# Changes to a nanobody against HapK

The nanobody covered a helical stretch and neighbouring strands of HapK, a REDY-like protein from Pseudonocardia. This surface mixes hydrophobic side chains with lysines and arginines. All structures and binding outcomes described here were computed by a predictive model, not measured.

Target sequence: MTYRVFFLNKLRPGVDPADYEAWIRRSDYPIVRSSPGIVSYDVTRIEGTLDEEGTPSVNYLEVIEVTDIDAYRATAKTPEFVKLLAEWGTYVELDEALHGGVIE

Starting nanobody: EVQLLESGGGEVQPGGSLRLSCAASGFSLEDSINSWYRQAPGKQREWVSVIHDEASTEYAESVKGRFTISRDNAKNTLYLQMSSLRAEDTAVYYCARIALWESSNRFASWGQGTLVTVKP

A model of the two together, with the target as the first chain:
Amino acid sequence: MTYRVFFLNKLRPGVDPADYEAWIRRSDYPIVRSSPGIVSYDVTRIEGTLDEEGTPSVNYLEVIEVTDIDAYRATAKTPEFVKLLAEWGTYVELDEALHGGVIE
Amino acid sequence: EVQLLESGGGEVQPGGSLRLSCAASGFSLEDSINSWYRQAPGKQREWVSVIHDEASTEYAESVKGRFTISRDNAKNTLYLQMSSLRAEDTAVYYCARIALWESSNRFASWGQGTLVTVKP
Repeated sequence: MTYRVFFLNKLRPGVDPADYEAWIRRSDYPIVRSSPGIVSYDVTRIEGTLDEEGTPSVNYLEVIEVTDIDAYRATAKTPEFVKLLAEWGTYVELDEALHGGVIE
Repeated sequence: EVQLLESGGGEVQPGGSLRLSCAASGFSLEDSINSWYRQAPGKQREWVSVIHDEASTEYAESVKGRFTISRDNAKNTLYLQMSSLRAEDTAVYYCARIALWESSNRFASWGQGTLVTVKP
């Protein structure tokens, strides 16, 4: 029923976090949040580990709530989304991409 | 092993043309999103063009109308035809694979790049 896609990302060396976050607000959020099959989309800047002792292994977590995984895959193939993903690749390296259903 | 090998770079006069090639192995280009990026000295890498299917292409505004991305699936090779080249097009050009539908963490793979120099 409730289905999610997760992206765990590291900033590429030399990328200013402010530049990436500006792009998220200007381009990423408007396009993804208005795409078919997308219920919601939020990007969280990872600020630390809960024990405060270590350095987080990733810098950003993206959570996309979708109507179903096939709807996400169809949306991800559209020209507008493809262009967005190509731009995204200039800011971050993907550490892991995951998907799954919520246990109710 | 996903491998991408760019070629076709070189020196050219302003207004000239070059065709870049990207030979792919270890995957089929037609099953992925393929892009060209470039990086000028001292600048961040920027997106240039993307192709998903033969009909689905997009370009950065700075190159639109001058560059054409294409793909030869039989040769598993991605191309960038560049024309009306300007000094600001001087950069190392990289091809990239974007693999969104795989469960693999290897979302984007990059080649080593090929240098394009447009003489002043």

Numbering is sequential along each chain, not by an antibody scheme. At the start, the binder's CDR1 and CDR2 loops met target Val82 and Lys83, while CDR3 reached from target Ala76 across to Leu94 and Asp95. In the binder's framework, Tyr37 hydrogen-bonded to the backbone of target Ala86, and Trp47 lay against the same helix.

## Design 1: Ile33Thr + Phe107Tyr

Ile33 in CDR1 touched target Val82, and Phe107 in CDR3 lay against target Trp88 and Leu94. The predicted effect was negative. The binder could not be placed reliably, leaving its new contacts unknown. Both changes added hydroxyls at hydrophobic contacts, where shedding water may have been costly.

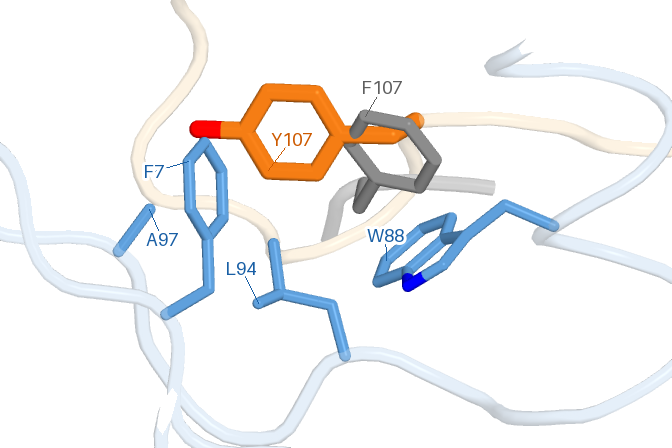
Phe107Tyr, with the old side chain in gray, the new one in orange, and target Phe7, Trp88, Leu94 and Ala97 in blue. These views use one predicted model apiece and draw its polar contacts as dashes; the text follows the consensus of the predictions, so the two can differ.

## Design 2: Trp101Tyr + Phe107Gly

In CDR3, Trp101 rested on target Ala76 and Lys77, and Phe107 on target Trp88 and Leu94. This design came out behind the starting nanobody in the prediction. Again, no dependable binding arrangement emerged. Glycine removed a hydrophobic ring and may have loosened the loop, though the smaller aromatic at 101 could also have contributed.

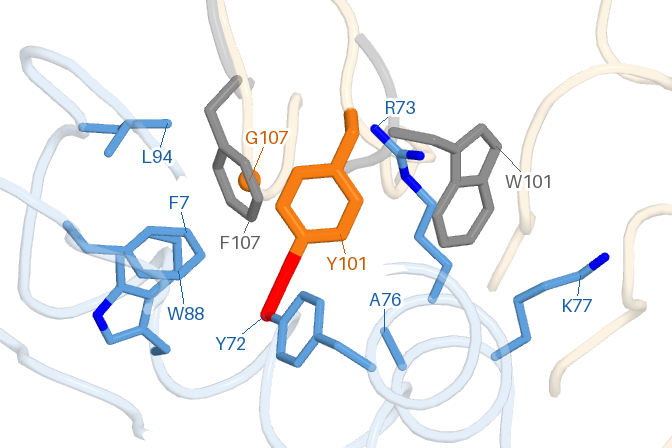
Trp101Tyr + Phe107Gly, with target residues including Ala76, Lys77, Trp88 and Leu94.

## Design 3: Leu100Val + Trp101Leu

Leu100 in CDR3 contacted target Leu85, and Trp101 met target Ala76 and Lys77. The pair was predicted to be neutral, so the starting nanobody was kept. Val100 only grazed target Leu94, while the backbone of Leu101 hydrogen-bonded to target Arg73. New contacts from binder Tyr37 to target Gly89 and binder Ile98 to target Leu85 may have offset the lost bulk.

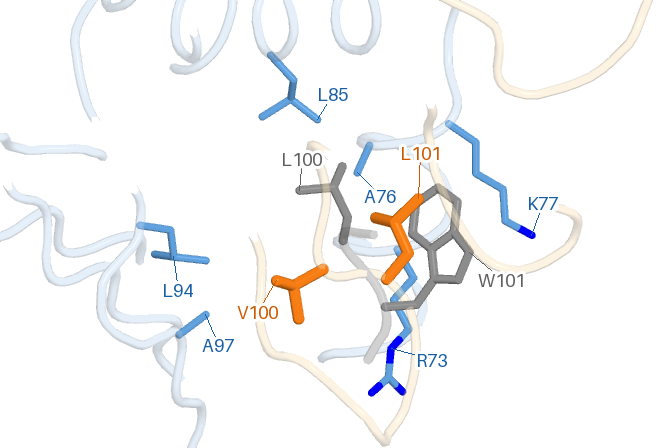
Leu100Val + Trp101Leu near target Arg73, Ala76, Lys77, Leu85 and Leu94.

## Design 4: Ser56Ile + Glu58Phe

In CDR2, Ser56 only brushed target Pro79, and Glu58 lay against target Lys83. The modelled interface improved greatly, and this became the best design so far, with both changes carried forward.

Ile56 contacted target Pro79 and Val82, while Phe58 covered target Pro79 and Lys83. Hydrophobic side chains probably suited the proline ring, the valine and the lysine's hydrocarbon stem better than the polar originals, although neither change was tested alone. Elsewhere, binder Tyr37 gained target Gly89, Trp101 gained target Arg73, and Ile98 traded target Ala86 for Leu85.

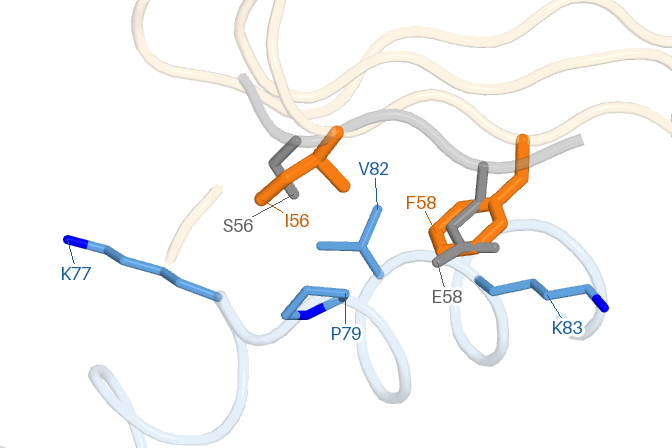
Ser56Ile + Glu58Phe beside target Lys77, Pro79, Val82 and Lys83.

## Design 5: Glu30Asp + Asp53Thr

Neither Glu30 in CDR1 nor Asp53 in CDR2 touched the target consistently. Changing them was expected to reduce affinity relative to design 4. The replacements also stayed out of contact. Binder His52 gained a hydrogen bond to the backbone of target Lys77 and Ile98 regained target Ala86, but Val50 and Ile56 lost target Val82, and Tyr37 lost target Gly89. An indirect effect on loop shape seemed plausible.

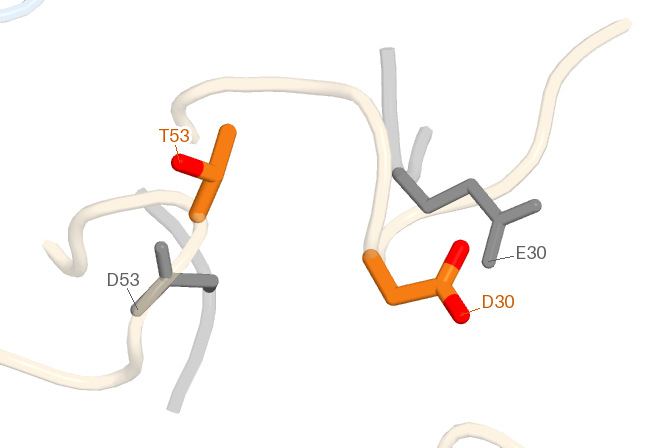
Glu30Asp + Asp53Thr, with no target residue near enough to be drawn.

## Design 6: Ile56Tyr + Arg106His

Ile56 bridged target Pro79 and Val82, while Arg106 in CDR3 skimmed target Leu94. These changes were predicted to be deleterious. Tyr56 kept only Pro79, His106 made no lasting contact, and binder Ile98 lost target Leu85. A flat ring may have fitted beside Val82 less well than branched isoleucine.

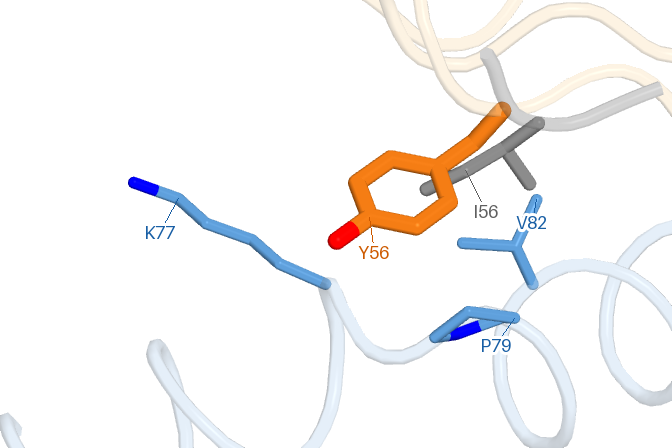
Ile56Tyr with target Lys77, Pro79 and Val82.

## Design 7: Phe58Leu + Trp101Leu

Phe58 covered target Pro79 and Lys83. Trp101 touched target Arg73 and Ala76, its backbone hydrogen-bonding to the arginine. The modelled interface deteriorated. Leu58 kept both partners, but Leu101 switched to target Phe7 and Tyr72 without the hydrogen bond, and binder Ile56 lost target Val82. Since Trp101Leu had been tolerated in design 3, the smaller surface at 58 was a possible cause.

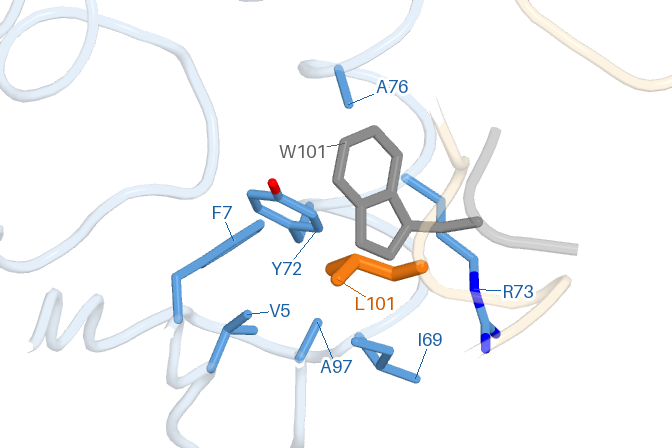
Trp101Leu among target residues including Phe7, Tyr72, Arg73 and Ala76.

## Design 8: Trp101Phe + Phe107Leu

In the best design so far, Trp101 met target Arg73 and Ala76, and Phe107 met target Leu94. The prediction put the new pair behind. Phe101 moved to target Phe7 and Tyr72, giving up the backbone hydrogen bond to Arg73, while Leu107 touched target Phe7 and Leu94. The two smaller side chains may have filled the space under CDR3 less well.

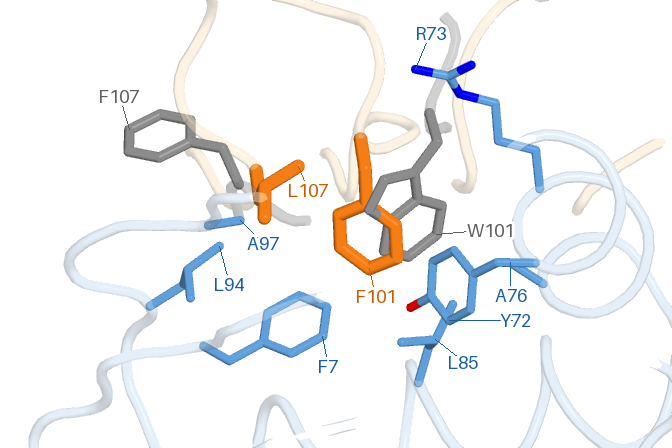
Trp101Phe + Phe107Leu near target Phe7, Tyr72, Arg73, Ala76 and Leu94.

## Design 9: Trp101Phe + Arg106Pro

Trp101 sat against target Arg73 and Ala76, and Arg106 had only a glancing contact with target Leu94. Affinity was expected to fall. Phe101 touched target Arg73, Ala76 and Lys77 but lacked the backbone hydrogen bond, and Pro106 settled against Leu94. That missing bond, or proline's restriction of the loop, may have outweighed the added contacts.

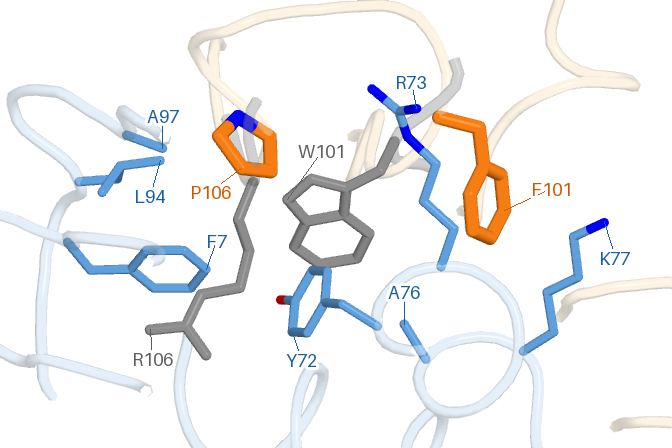
Trp101Phe + Arg106Pro near target Arg73, Ala76, Lys77 and Leu94.

## Design 10: His52Leu + Glu102Gln

His52 in CDR2 touched target Lys77 and Val82, whereas Glu102 in CDR3 had no regular partner. The changes were expected to enhance affinity over design 4, and both were carried forward in the new best design so far.

Leu52 kept the same partners, and Gln102 lightly brushed target Arg73. Leucine may have matched the valine and the lysine stem better than polar histidine did. Removing the charge at 102 could also have influenced CDR3, and the two effects could not be separated.

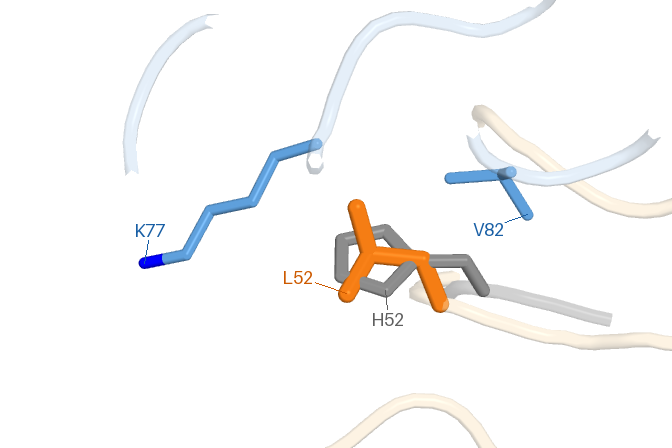
His52Leu beside target Lys77 and Val82.

## Design 11: Trp101Phe + Phe107Leu

In design 10, Trp101 touched target Arg73, and Phe107 nestled among target Phe7, Leu85, Trp88, Leu94 and Ala97. On this background, the pair's predicted effect was again negative. Phe101 reached target Tyr72, Arg73 and Ala76, but Leu107 retained only Trp88. Leucine probably covered this hydrophobic patch less completely than the ring.

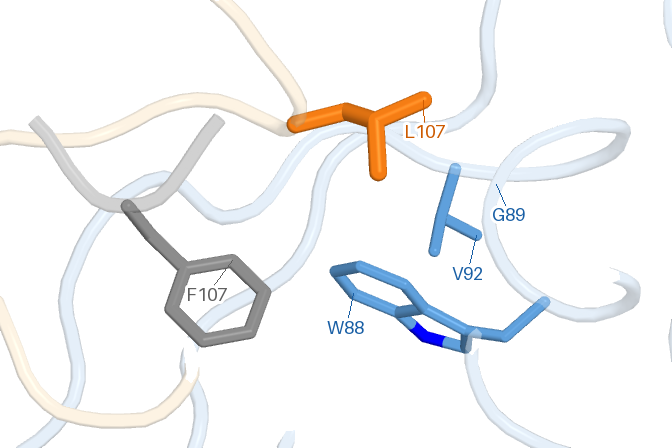
Phe107Leu, with the old binder overlaid on the new pose, near target Trp88, Gly89 and Val92.

## Design 12: Trp101Phe + Ala108Phe

Trp101 contacted target Arg73, and Ala108 in CDR3 contacted target Trp88. The design came out about level in the prediction, so design 10 was kept. Phe101 held Arg73, and Phe108 extended over target Trp88 and Gly89. That gain may have been cancelled as binder Phe107 lost target Ala97 and framework Trp110 lost target Arg12.

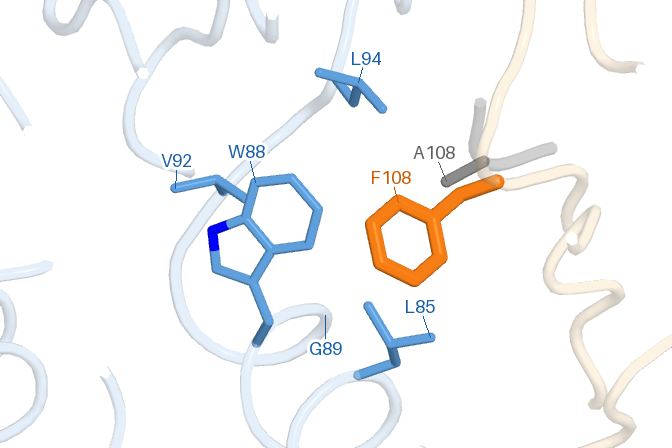
Ala108Phe with target Leu85, Trp88, Gly89, Val92 and Leu94.

## Design 13: Asp53Ser + Trp101Phe

Asp53 had no consistent partner on the target, while Trp101 leaned on target Arg73. The modelled interface deteriorated sharply. Ser53 remained out of contact, Phe101 moved to target Lys77, and binder Ile56 lost target Val82. These contacts hardly explained so large a drop. Design 5 had also changed Asp53 and lost contact with Val82, hinting that the aspartate supported the shape of CDR2.

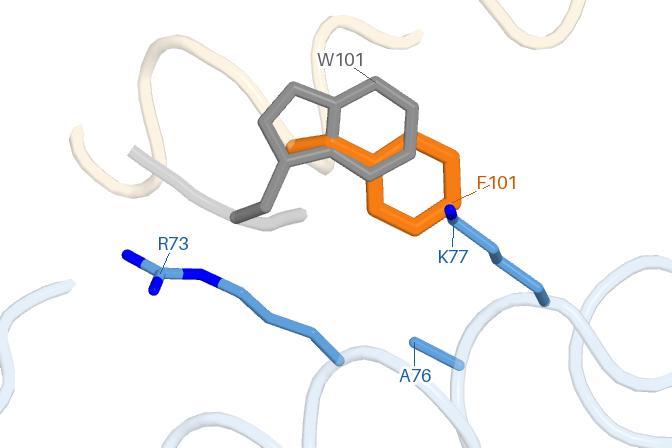
Trp101Phe beside target Arg73, Ala76 and Lys77.

## Design 14: Phe58Gln + Phe107Ile

Phe58 lay over target Pro79 and Lys83, and Phe107 filled the patch around target Trp88 and Leu94. Replacing both rings was predicted to be strongly deleterious. Gln58 kept Lys83 and hydrogen-bonded to the backbone of Pro79, while Ile107 scarcely reached Trp88. The new bond apparently could not make up for lost hydrophobic contact at both sites.

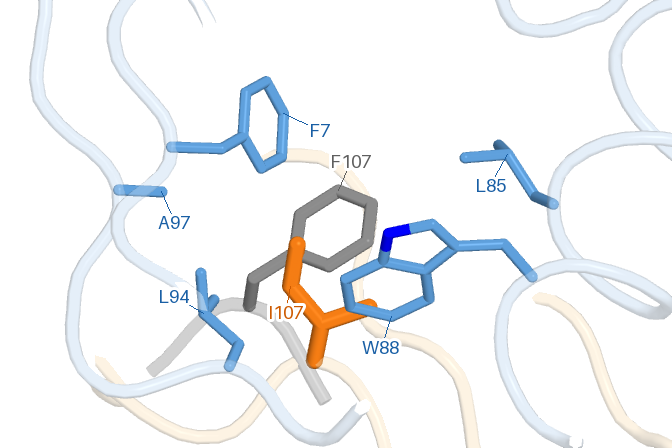
Phe107Ile with target Phe7, Leu85, Trp88, Leu94 and Ala97.

## Design 15: Phe58Arg + Leu100Phe

Phe58 contacted target Pro79 and Lys83, while Leu100 grazed target Arg73 and Ala76. The design fell far behind in the prediction. Arg58 kept both partners and formed a salt bridge with target Glu80, and Phe100 met target Ala76 and Lys77. However, binder Phe107 lost target Phe7 and Ala97. Bulk at 100 may have displaced CDR3, and the positive charge of Lys83 may have offset the salt bridge.

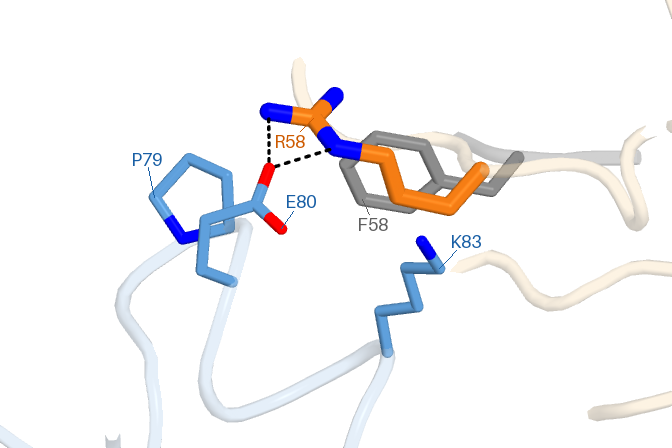
Phe58Arg beside target Pro79, Glu80 and Lys83.

## Design 16: Ser32Asp + Phe107Leu

Ser32 in CDR1 made no persistent contact, and Phe107 occupied the target's hydrophobic patch. The changes were expected to reduce affinity. Asp32 found no partner either, while Leu107 kept target Phe7, Leu94 and Ala97 but lost Leu85 and Trp88. As in design 11, leucine seemed unable to span the patch, although the added charge could also have mattered.

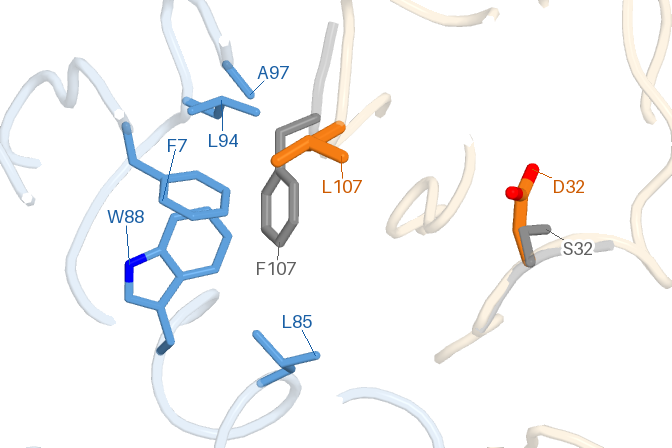
Ser32Asp + Phe107Leu, with target Phe7, Leu85, Trp88, Leu94 and Ala97.

## Design 17: Val50Phe + Ile98Tyr

Val50 in CDR2 touched target Val82 and Ala86, and Ile98 in CDR3 touched target Leu85. The predicted effect was strongly negative. Both rings kept those partners, and Tyr98 added target Trp88. Yet binder Arg45, Leu52 and Ile56 lost target Arg12, Val82 and Pro79, respectively. Extra bulk at the centre probably held the surrounding residues away.

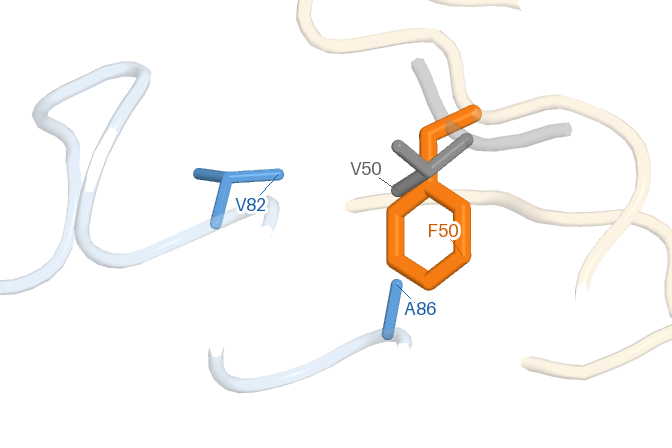
Val50Phe with target Val82 and Ala86.

## Design 18: Ile33Leu + Leu100Met

Ile33 rested on target Val82, and Leu100 skimmed target Arg73 and Ala76. A large loss of affinity was predicted. Leu33 reached target Val82 and Leu85, Met100 had no stable partner, and the binder shifted on the target. Binder Phe58 gained Val82, but Leu52, Ile56 and Phe107 lost target Lys77, Val82 and Leu85, respectively. The altered shape of either side chain may have unsettled the fit.

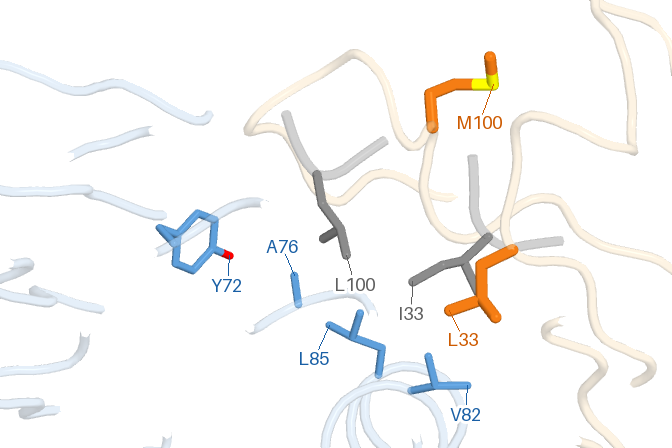
Ile33Leu + Leu100Met near target Tyr72, Ala76, Val82 and Leu85.

## Overall best: His52Leu + Ser56Ile + Glu58Phe + Glu102Gln

Design 10 was the best overall and came out far ahead of the starting nanobody in the prediction. Confidence in its modelled interface was moderate.

Final nanobody: EVQLLESGGGEVQPGGSLRLSCAASGFSLEDSINSWYRQAPGKQREWVSVILDEAITFYAESVKGRFTISRDNAKNTLYLQMSSLRAEDTAVYYCARIALWQSSNRFASWGQGTLVTVKP

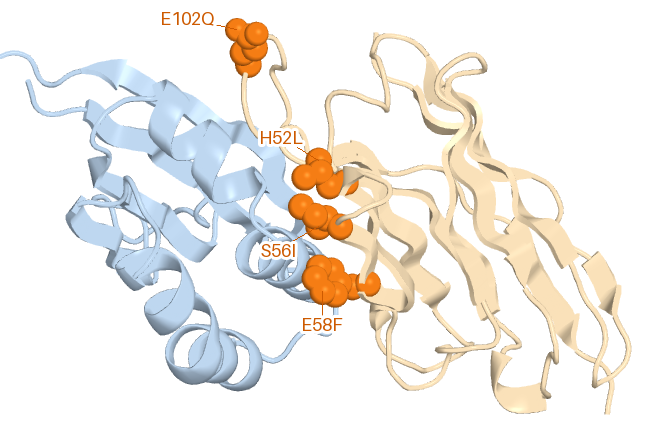
The whole final complex, with the target in pale blue, the binder in pale orange and side chains that differ from the start as orange spheres.

## What HapK wants from a binder

The predictions favored a hydrophobic CDR2 face over target Lys77, Pro79, Val82 and Lys83, with aliphatic Leu52 and Ile56 beside aromatic Phe58. In CDR3, they favored Phe107, whose ring spanned target Phe7, Leu85, Trp88, Leu94 and Ala97. Every design that replaced it came out behind.

Between these sites, the favored binder kept compact, branched Ile33, Val50 and Ile98 against the target helix, supported by framework Tyr37 and Trp47. Binder position 101 appeared more tolerant, since leucine and phenylalanine each featured in a neutral design, though no design replacing tryptophan came out ahead.

The predictions disfavored large rings at binder positions 50 and 98 together, smaller or polar residues at 58 and 107, and replacement of Asp53 despite its lack of contacts. Because changes came in pairs, these preferences remained inferences. Overall, the predictions favored preserving both hydrophobic patches over gaining a hydrogen bond or salt bridge at their expense.